# Fitting a helical minibinder to PtsN

A site that mixes hydrocarbon with charge asks two things of a binder: to cover the nonpolar side chains closely, and to offer partners to any polar groups it screens from water. The PTS IIA-like nitrogen-regulatory protein PtsN from Spirochaetales presented such a site, built mainly of helices and loops.

Target sequence: MKKLYEYLDEKNMLFTDSSVKDDILETMVDVCFSAGKVKDLEEFKTAIFEREAIMSTGIGLGIAVPHAKIGCVEDFFITVAILGEEVDWGAIDDKPVSIVFLIGGPENQQTEYLGILSKIVLFTKSETRRKALSSATTPEEVIKIFRPLN

Starting binder, 63 residues: DEEIRQILRGARRLVEQDNRLAARTPRGKDIQRRMRAAIDADDVEKLKEAFKEMGEFAEELAQ

Computed backbone of the complex, before any changes:
């Protein structure tokens, strides 16, 4: 079973000062497509926005988890966005979002998806880790937070 | 602690929405009950187990 950091890629991260949810989501999709994680940009974009429209993926404590499982994705990946401004996401706790974990994966792979979700939740329930992520300004800083030093 | 349980409940709601067909069955309702109990007990391992069970059940139904 993969560790959480194994789904991350330094080329697949976003640091942005945008305060508009839909612009952030569109940019995150462009980032993961440019990083080679998705074979069909428009198909994946549609899937992400359609899922988000059903029910906000803002799960609380400033965290959102937009996601889609679709045939144009071969392997699971996480795109991380660190937001310079707090953004209204319609989250369950009515608080704005500052960290976004976009999850893409293959169709019909619910067990691995839920494994990734549980790892994100358990990782980010730590206030220390959430604060460290919100302060990160480079991909290397993000990776360091997820990969413990020995 | 209430802050921590809130994010766990948020994740549970995503799981329920993403697996609506499974979640509405008697087996899915039992899995959801175990998710809520694990959250109330702050039992990380039981929560992970329940998430895994929901995923496996949803994959079964998709076949």
């Amino acid at each position: 079973m993969k560790k959480l950091y194994e789904y991350l890629d330094e080329k697949n991260m976003l640091f942005t000062d945008s305060s508009v949810k839909d612009d952030i989501l569109e940019t995150m999709v462009d980032v993961c497509f440019s990083a080679g994680k998705v074979k069909d940009l428009e198909e994946f974009k549609t899937a992400i926005f359609e899922r988000e429209a059903i029910m906000s993926t803002g799960i609380g404590l400033g965290i959102a988890v937009p996601h889609a499982k679709i045939g144009c994705v071969e392997d699971f990946f996480i795109t991380v966005a660190i937001l310079g401004e707090e953004v209204d996401w319609g989250a369950i706790d009515d608080k704005p979002v500052s960290i976004v974990f976009l999850i893409g994966g293959p169709e019909n792979q619910q067990t691995e998806y839920l494994g990734i979700l549980s790892k994100i939740v358990l990782f980010t329930k730590s206030e220390t880790r959430r604060k460290a992520l919100s302060s990160a300004t480079t991909p290397e800083e993000v990776i360091k937070i997820f990969r413990p030093l020995n | 602690d209430e802050e921590i349980r809130q994010i766990l409940r948020g994740a549970r709601r995503l799981v329920e929405q993403d697996n609506r067909l499974a979640a509405r069955t008697p087996r899915g309702k039992d899995i959801q009950r175990r998710m809520r109990a694990a959250i109330d007990a702050d039992d990380v391992e039981k929560l992970k187990e329940a998430f895994k069970e929901m995923g496996e059940f949803a994959e079964e139904l998709a076949q």

The binder met the target chiefly through its first and fourth helices. Each round made one mutation in the best design so far, called the parent, and was compared with it. None of these binders was made or assayed; all structures and effects on binding are predictions.

## 1. Leu14Met

Leu14Met was strongly disfavored by the calculation. In the binder's first helix, Leu14 had rested against target Thr57, Ile59 and Leu117, whereas the methionine variant could not be placed reliably. Both residues are hydrophobic, so the compact, branched shape of leucine probably mattered.

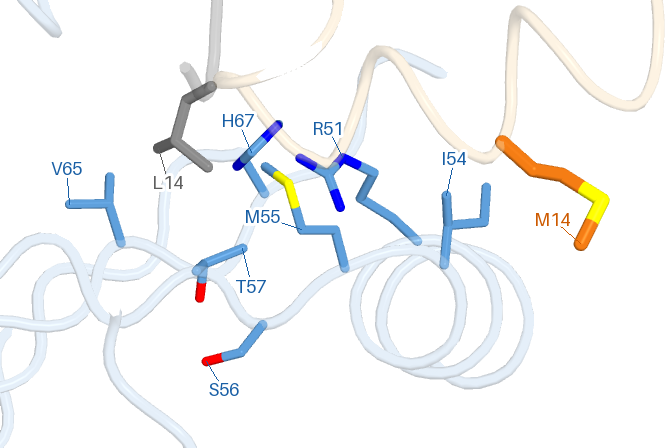
Leu14Met is overlaid on the parent's pose near target Met55, Thr57 and His67, with the old side chain gray, the new one orange and target residues blue. Here and below, any dashes link polar atoms that lie close in one sampled model; the text goes by what most predictions agree on, which may be fewer bonds.

## 2. Gly10Leu

Gly10Leu was predicted to impair binding severely. Gly10, also in the first helix, had only grazed target Ile59 and Ile92, and with leucine no dependable binding arrangement emerged. The absence of a side chain may have let the helix approach these target loops.

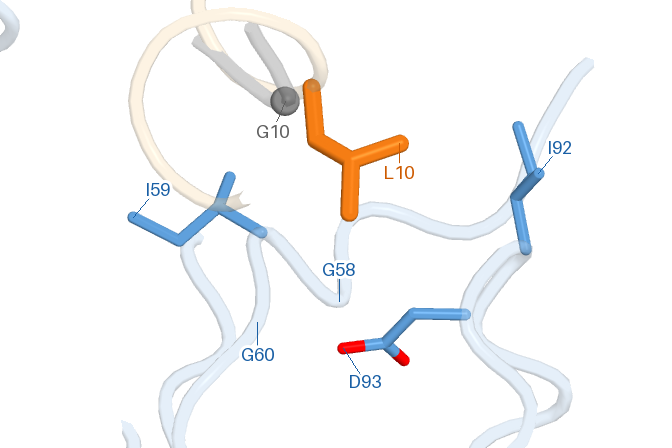
Gly10Leu is shown with target Ile59, Gly60 and Ile92.

## 3. Ile7Thr

With Ile7Thr, the binder was less likely to bind, by the model. Ile7 had nestled against target Ile59, Leu61 and Ile63. Threonine kept no consistent contact, and the binder sat differently. It seems to have surrendered the hydrophobic packing without gaining an interaction in return.

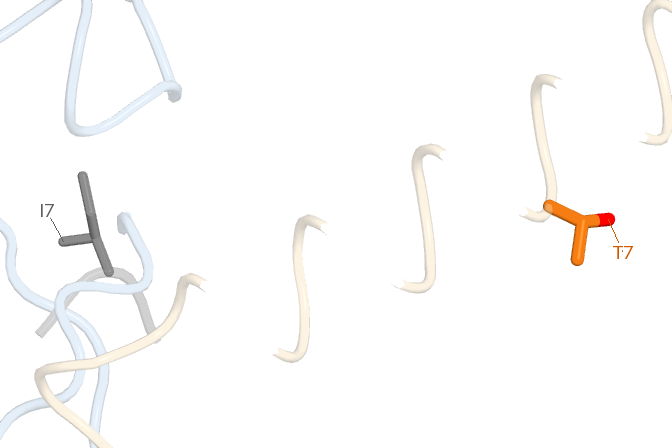
Ile7Thr is shown with the parent laid onto the new pose and no target residue near enough to draw.

## 4. Glu59Leu

The calculation heavily disfavored Glu59Leu. From the fourth helix, Glu59 had hydrogen-bonded to the backbone of target Gln110 and Thr111, and to the Thr111 side chain. Leucine, which cannot make such bonds, merely brushed target Asn108 and Gln110.

Binder Leu14 gained contact with target His67, but Ala11, Asp18 and Phe51 lost their packing against target Val121, Tyr113 and Leu117, respectively. The glutamate may have held the binder in register by capping the start of a target helix, where backbone NH groups need acceptors.

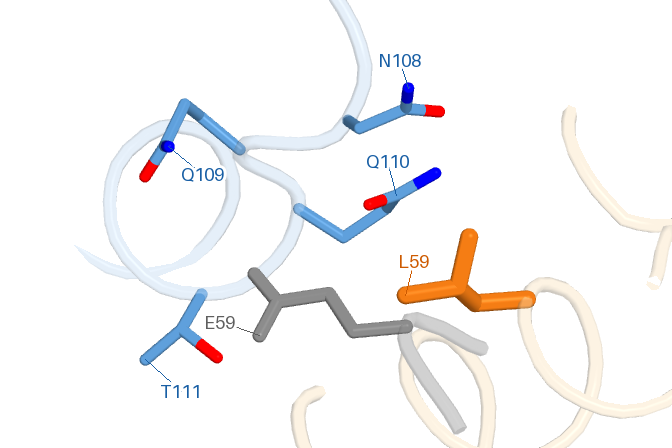
Glu59Leu is shown beside target Asn108, Gln110 and Thr111.

## 5. Asp18Gln

Asp18Gln left the binder far less likely to bind, by the model. At the end of the first helix, Asp18 had formed a salt bridge with target Arg51 and hydrogen bonds with His67 and Tyr113. The variant had no credible placement. Glutamine is polar but longer and uncharged, and presumably could not reproduce this network.

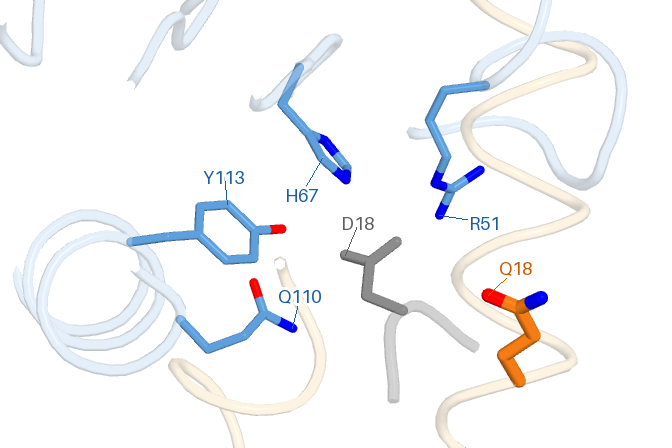
Asp18Gln is overlaid on the parent's pose among target Arg51, His67 and Tyr113.

## 6. Phe51Leu

Phe51Leu was predicted to leave binding about the same. The ring, in the fourth helix, had lain against target Leu117 and Ser118. Leucine retained only Ser118, while binder Ile7 picked up target Val121. Aromatic character appeared dispensable, though with no advantage gained, the parent kept Phe51.

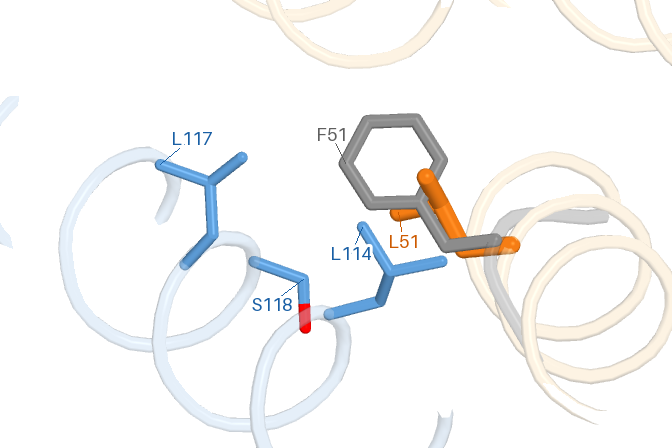
Phe51Leu is shown with target Leu114, Leu117 and Ser118.

## 7. Asp18Trp

Asp18Trp was sharply disfavored by the calculation. Replacing the carboxylate that had engaged target Arg51, His67 and Tyr113 with a bulky indole left the model unable to settle on a complex. Together with the glutamine result, this suggested a need for a short, negatively charged side chain.

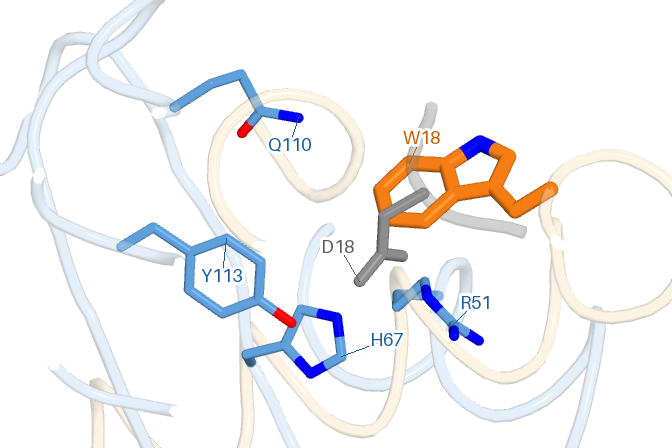
Asp18Trp is overlaid on the parent's pose near target Arg51, His67 and Tyr113.

## 8. Arg13Phe

Arg13Phe was predicted to impair binding. Arg13, in the first helix, had leaned on target Ile92; phenylalanine reached both Ile92 and Met55. Meanwhile, binder Gln17 lost target Ile54, and Asp18 stopped packing against target Tyr113. The added hydrophobic contact brought no net benefit, and the contacts alone did not clearly explain the penalty.

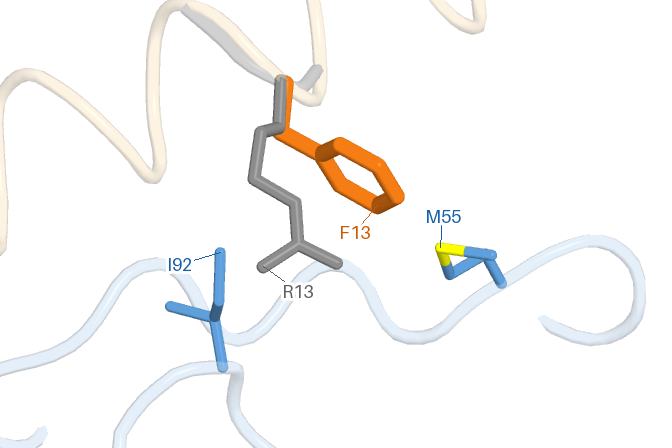
Arg13Phe is shown beside target Met55 and Ile92.

## 9. Val15Ala

By the model, Val15Ala made binding much less likely. Val15 had extended from the first helix to target Leu114, whereas alanine held no lasting contact. Trimming the branched side chain probably removed an important piece of hydrophobic support.

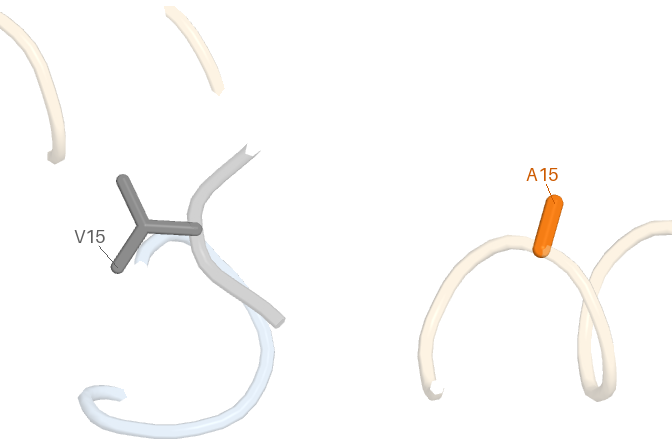
Val15Ala is shown with the parent laid onto the new pose and no target residue within drawing range.

## 10. Ala11Arg

The calculation neither favored nor disfavored Ala11Arg. Ala11, in the first helix, had touched target Val121. The long, charged arginine found no stable partner, and the binder adopted another pose. The even result therefore did not show that arginine fitted the original interface, and alanine stayed.

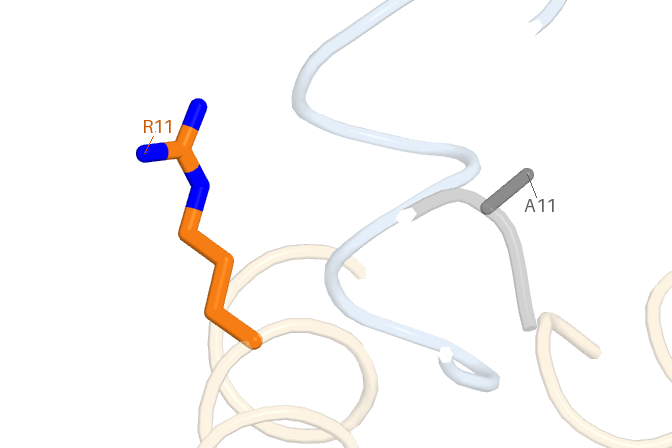
Ala11Arg is shown with the parent laid onto the new pose and no target residue close enough to include.

## 11. Val44Asp

Val44Asp was predicted to improve binding greatly. Val44, in the fourth helix, had lain against target Leu122 and Lys125. Aspartate preserved the Leu122 contact and formed a salt bridge with Lys125. Elsewhere, binder Phe51 gained target Leu114, while Asp18 lost its packing against target Tyr113.

The likeliest source of the gain was charge complementarity: valine could only touch the lysine, whereas a carboxylate of similar size could pair with it. This variant became the parent.

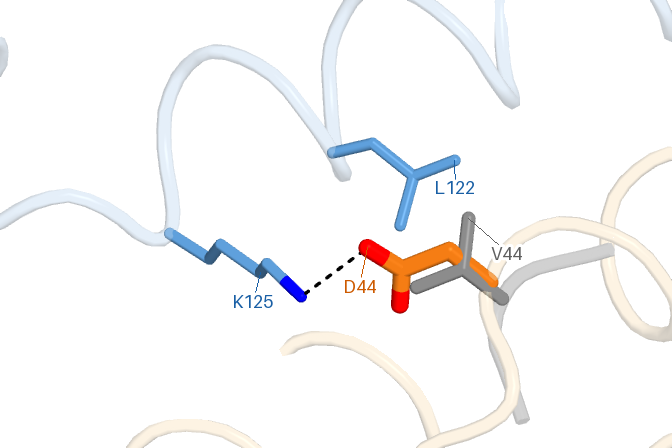
Val44Asp is shown with target Leu122 and Lys125.

## 12. Lys48Glu

Lys48Glu made little predicted difference to binding. One helical turn beyond binder Asp44, Lys48 had rested on target Leu122. Glutamate did likewise and added a salt bridge to target Lys119. That pairing may have barely repaid the cost of shedding water from the charges. The mutation was not carried forward.

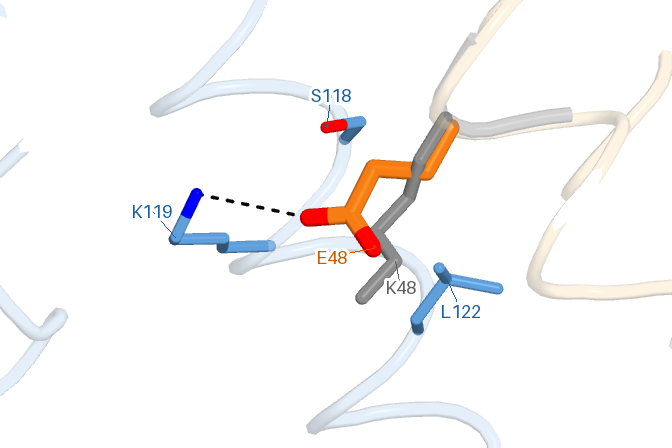
Lys48Glu is shown near target Ser118, Lys119 and Leu122.

## 13. Arg13His

With Arg13His, the binder was about as likely to bind as its parent, by the model. Histidine added target Met55 to arginine's contact with Ile92, and binder Gln17 again lost target Ile54. Phenylalanine had made these same changes, so they could not readily explain its poorer result. Histidine's smaller, more polar ring may have been easier to accommodate, although the parents also differed. Arg13 remained.

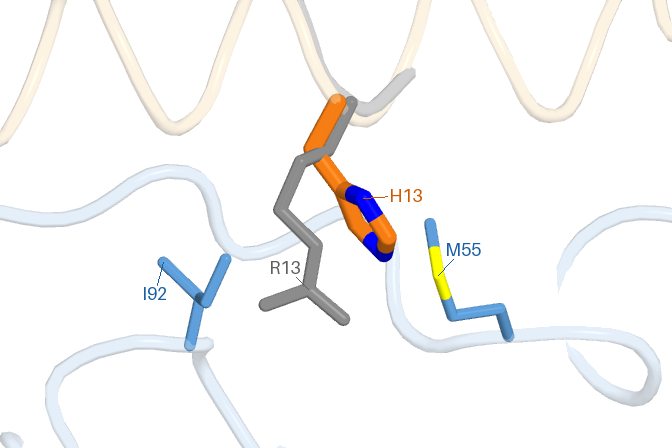
Arg13His is shown beside target Met55 and Ile92.

## 14. Phe51Met

Phe51Met was essentially neutral in the calculation. Phenylalanine by now contacted target Leu114, Leu117 and Ser118; methionine kept the latter two, and binder Leu14 gained target Met55. As with leucine, another sizable nonpolar residue seemed adequate here. The parent was unchanged.

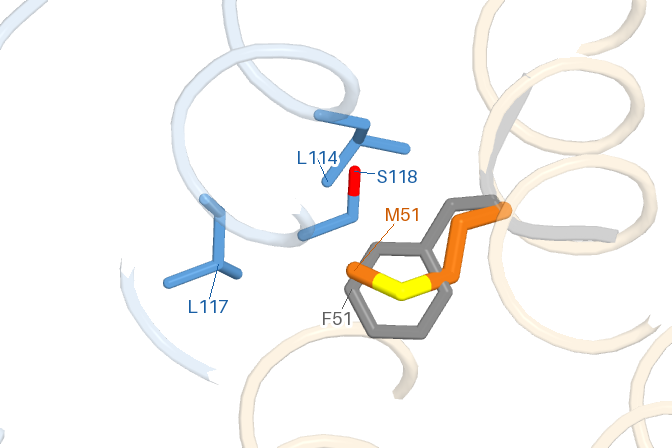
Phe51Met is shown with target Leu114, Leu117 and Ser118.

## 15. Gln6Arg

Gln6Arg had no appreciable effect on predicted binding. From the first helix, Gln6 had just skimmed target Ile59, and arginine formed no persistent contact. The position probably lay too far toward solvent to matter much, and glutamine was retained.

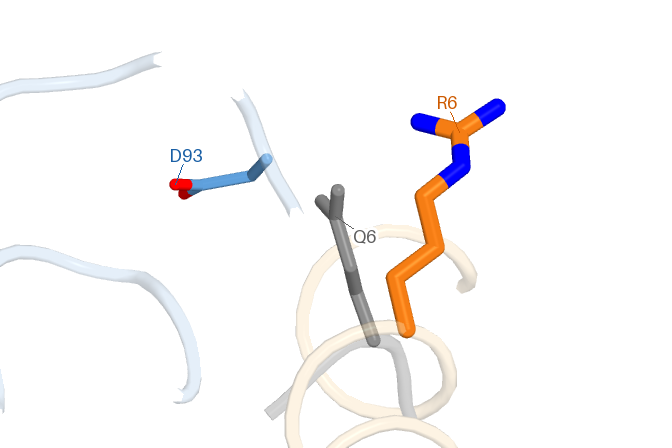
Gln6Arg is shown near target Asp93.

## 16. Glu56Lys

The model rated Glu56Lys about level with the parent. Glu56, in the fourth helix, had touched target Thr111 and hydrogen-bonded to it through the binder's backbone. Lysine lost the packing but kept the bond. Because that bond did not use the side chain, reversing the charge apparently cost little. Glu56 was kept.

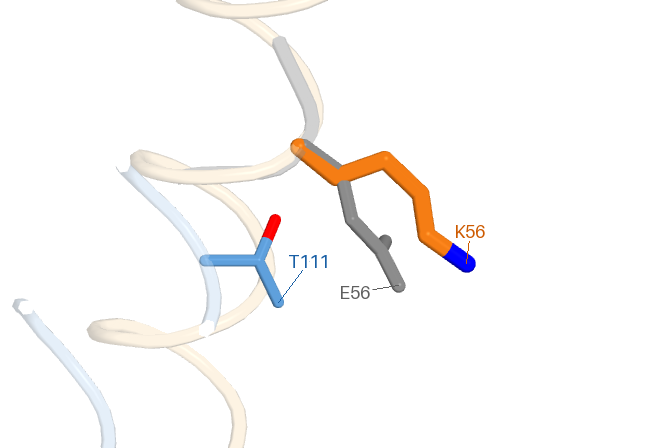
Glu56Lys is shown beside target Thr111.

## 17. Ile7Ser

Ile7Ser was favored by the calculation. Isoleucine had contacted target Ile59, Gly60, Leu61 and Ile63. Serine still touched Leu61 and made a hydrogen bond to the backbone of target Ile59. Binder Leu14 gained target Met55, while Arg13 lost target Ile92 and Glu3 came near the like-charged target Asp93.

A well-placed hydrogen bond seems to have outweighed the lost hydrophobic packing. Threonine also carries a hydroxyl but had made no such bond, perhaps because its methyl group hindered the approach. It had been tried before Val44Asp, however, so the comparison was imperfect. Ser7 was carried forward.

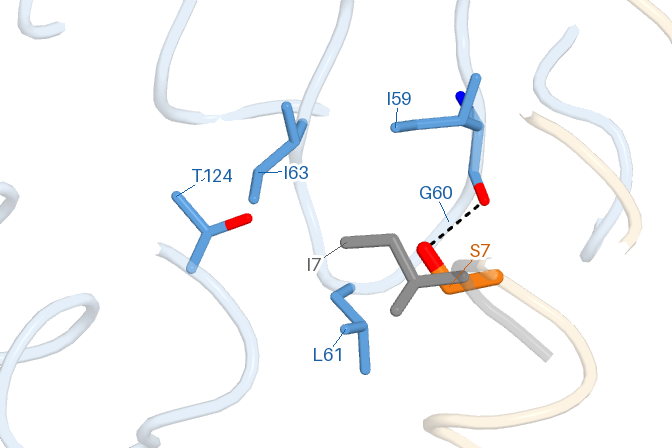
Ile7Ser is shown with target Ile59, Gly60, Leu61 and Ile63.

## What the predictions favor at this site

The best design combined Val44Asp and Ile7Ser. It was predicted to bind far better than the starting binder, and its interface was modelled with confidence.

Final sequence: DEEIRQSLRGARRLVEQDNRLAARTPRGKDIQRRMRAAIDADDDEKLKEAFKEMGEFAEELAQ

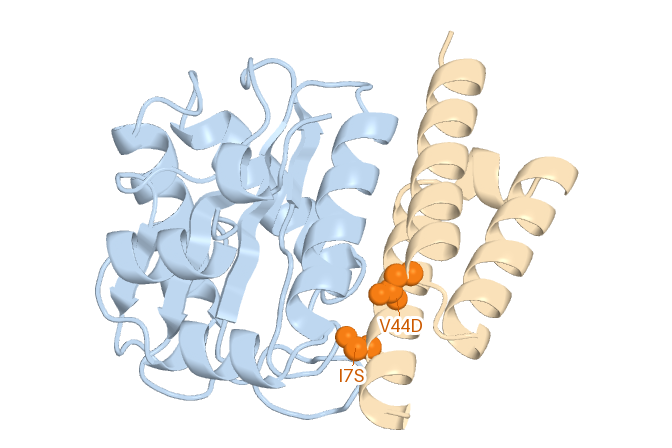
The final complex is shown with the target pale blue, the binder pale orange and the side chains that differ from the start as orange spheres.

The predictions favored precisely placed polar groups on the binder: Asp18 against target Arg51, His67 and Tyr113; Glu59 against the backbone of target Gln110 and Thr111; Asp44 beside target Lys125; and a small hydroxyl, Ser7, at the backbone of target Ile59.

Among these anchors, they favored closely fitted nonpolar residues, with binder Leu14 on target Met55, Thr57 and Ile59, and Val15 on target Leu114. Binder position 51 accepted phenylalanine, leucine or methionine. Positions 6, 48 and 56 tolerated the charge changes tried, without benefit, while arginine at 11 came with a different pose.

The changes to avoid, by the model, were removing the binder's carboxylate at 18 or 59, adding bulk at Gly10, shortening Val15, and placing methionine at 14, phenylalanine at 13 or threonine at 7. An added contact or salt bridge was not enough in itself; the favored mutations each supplied a polar partner while preserving some of the existing packing.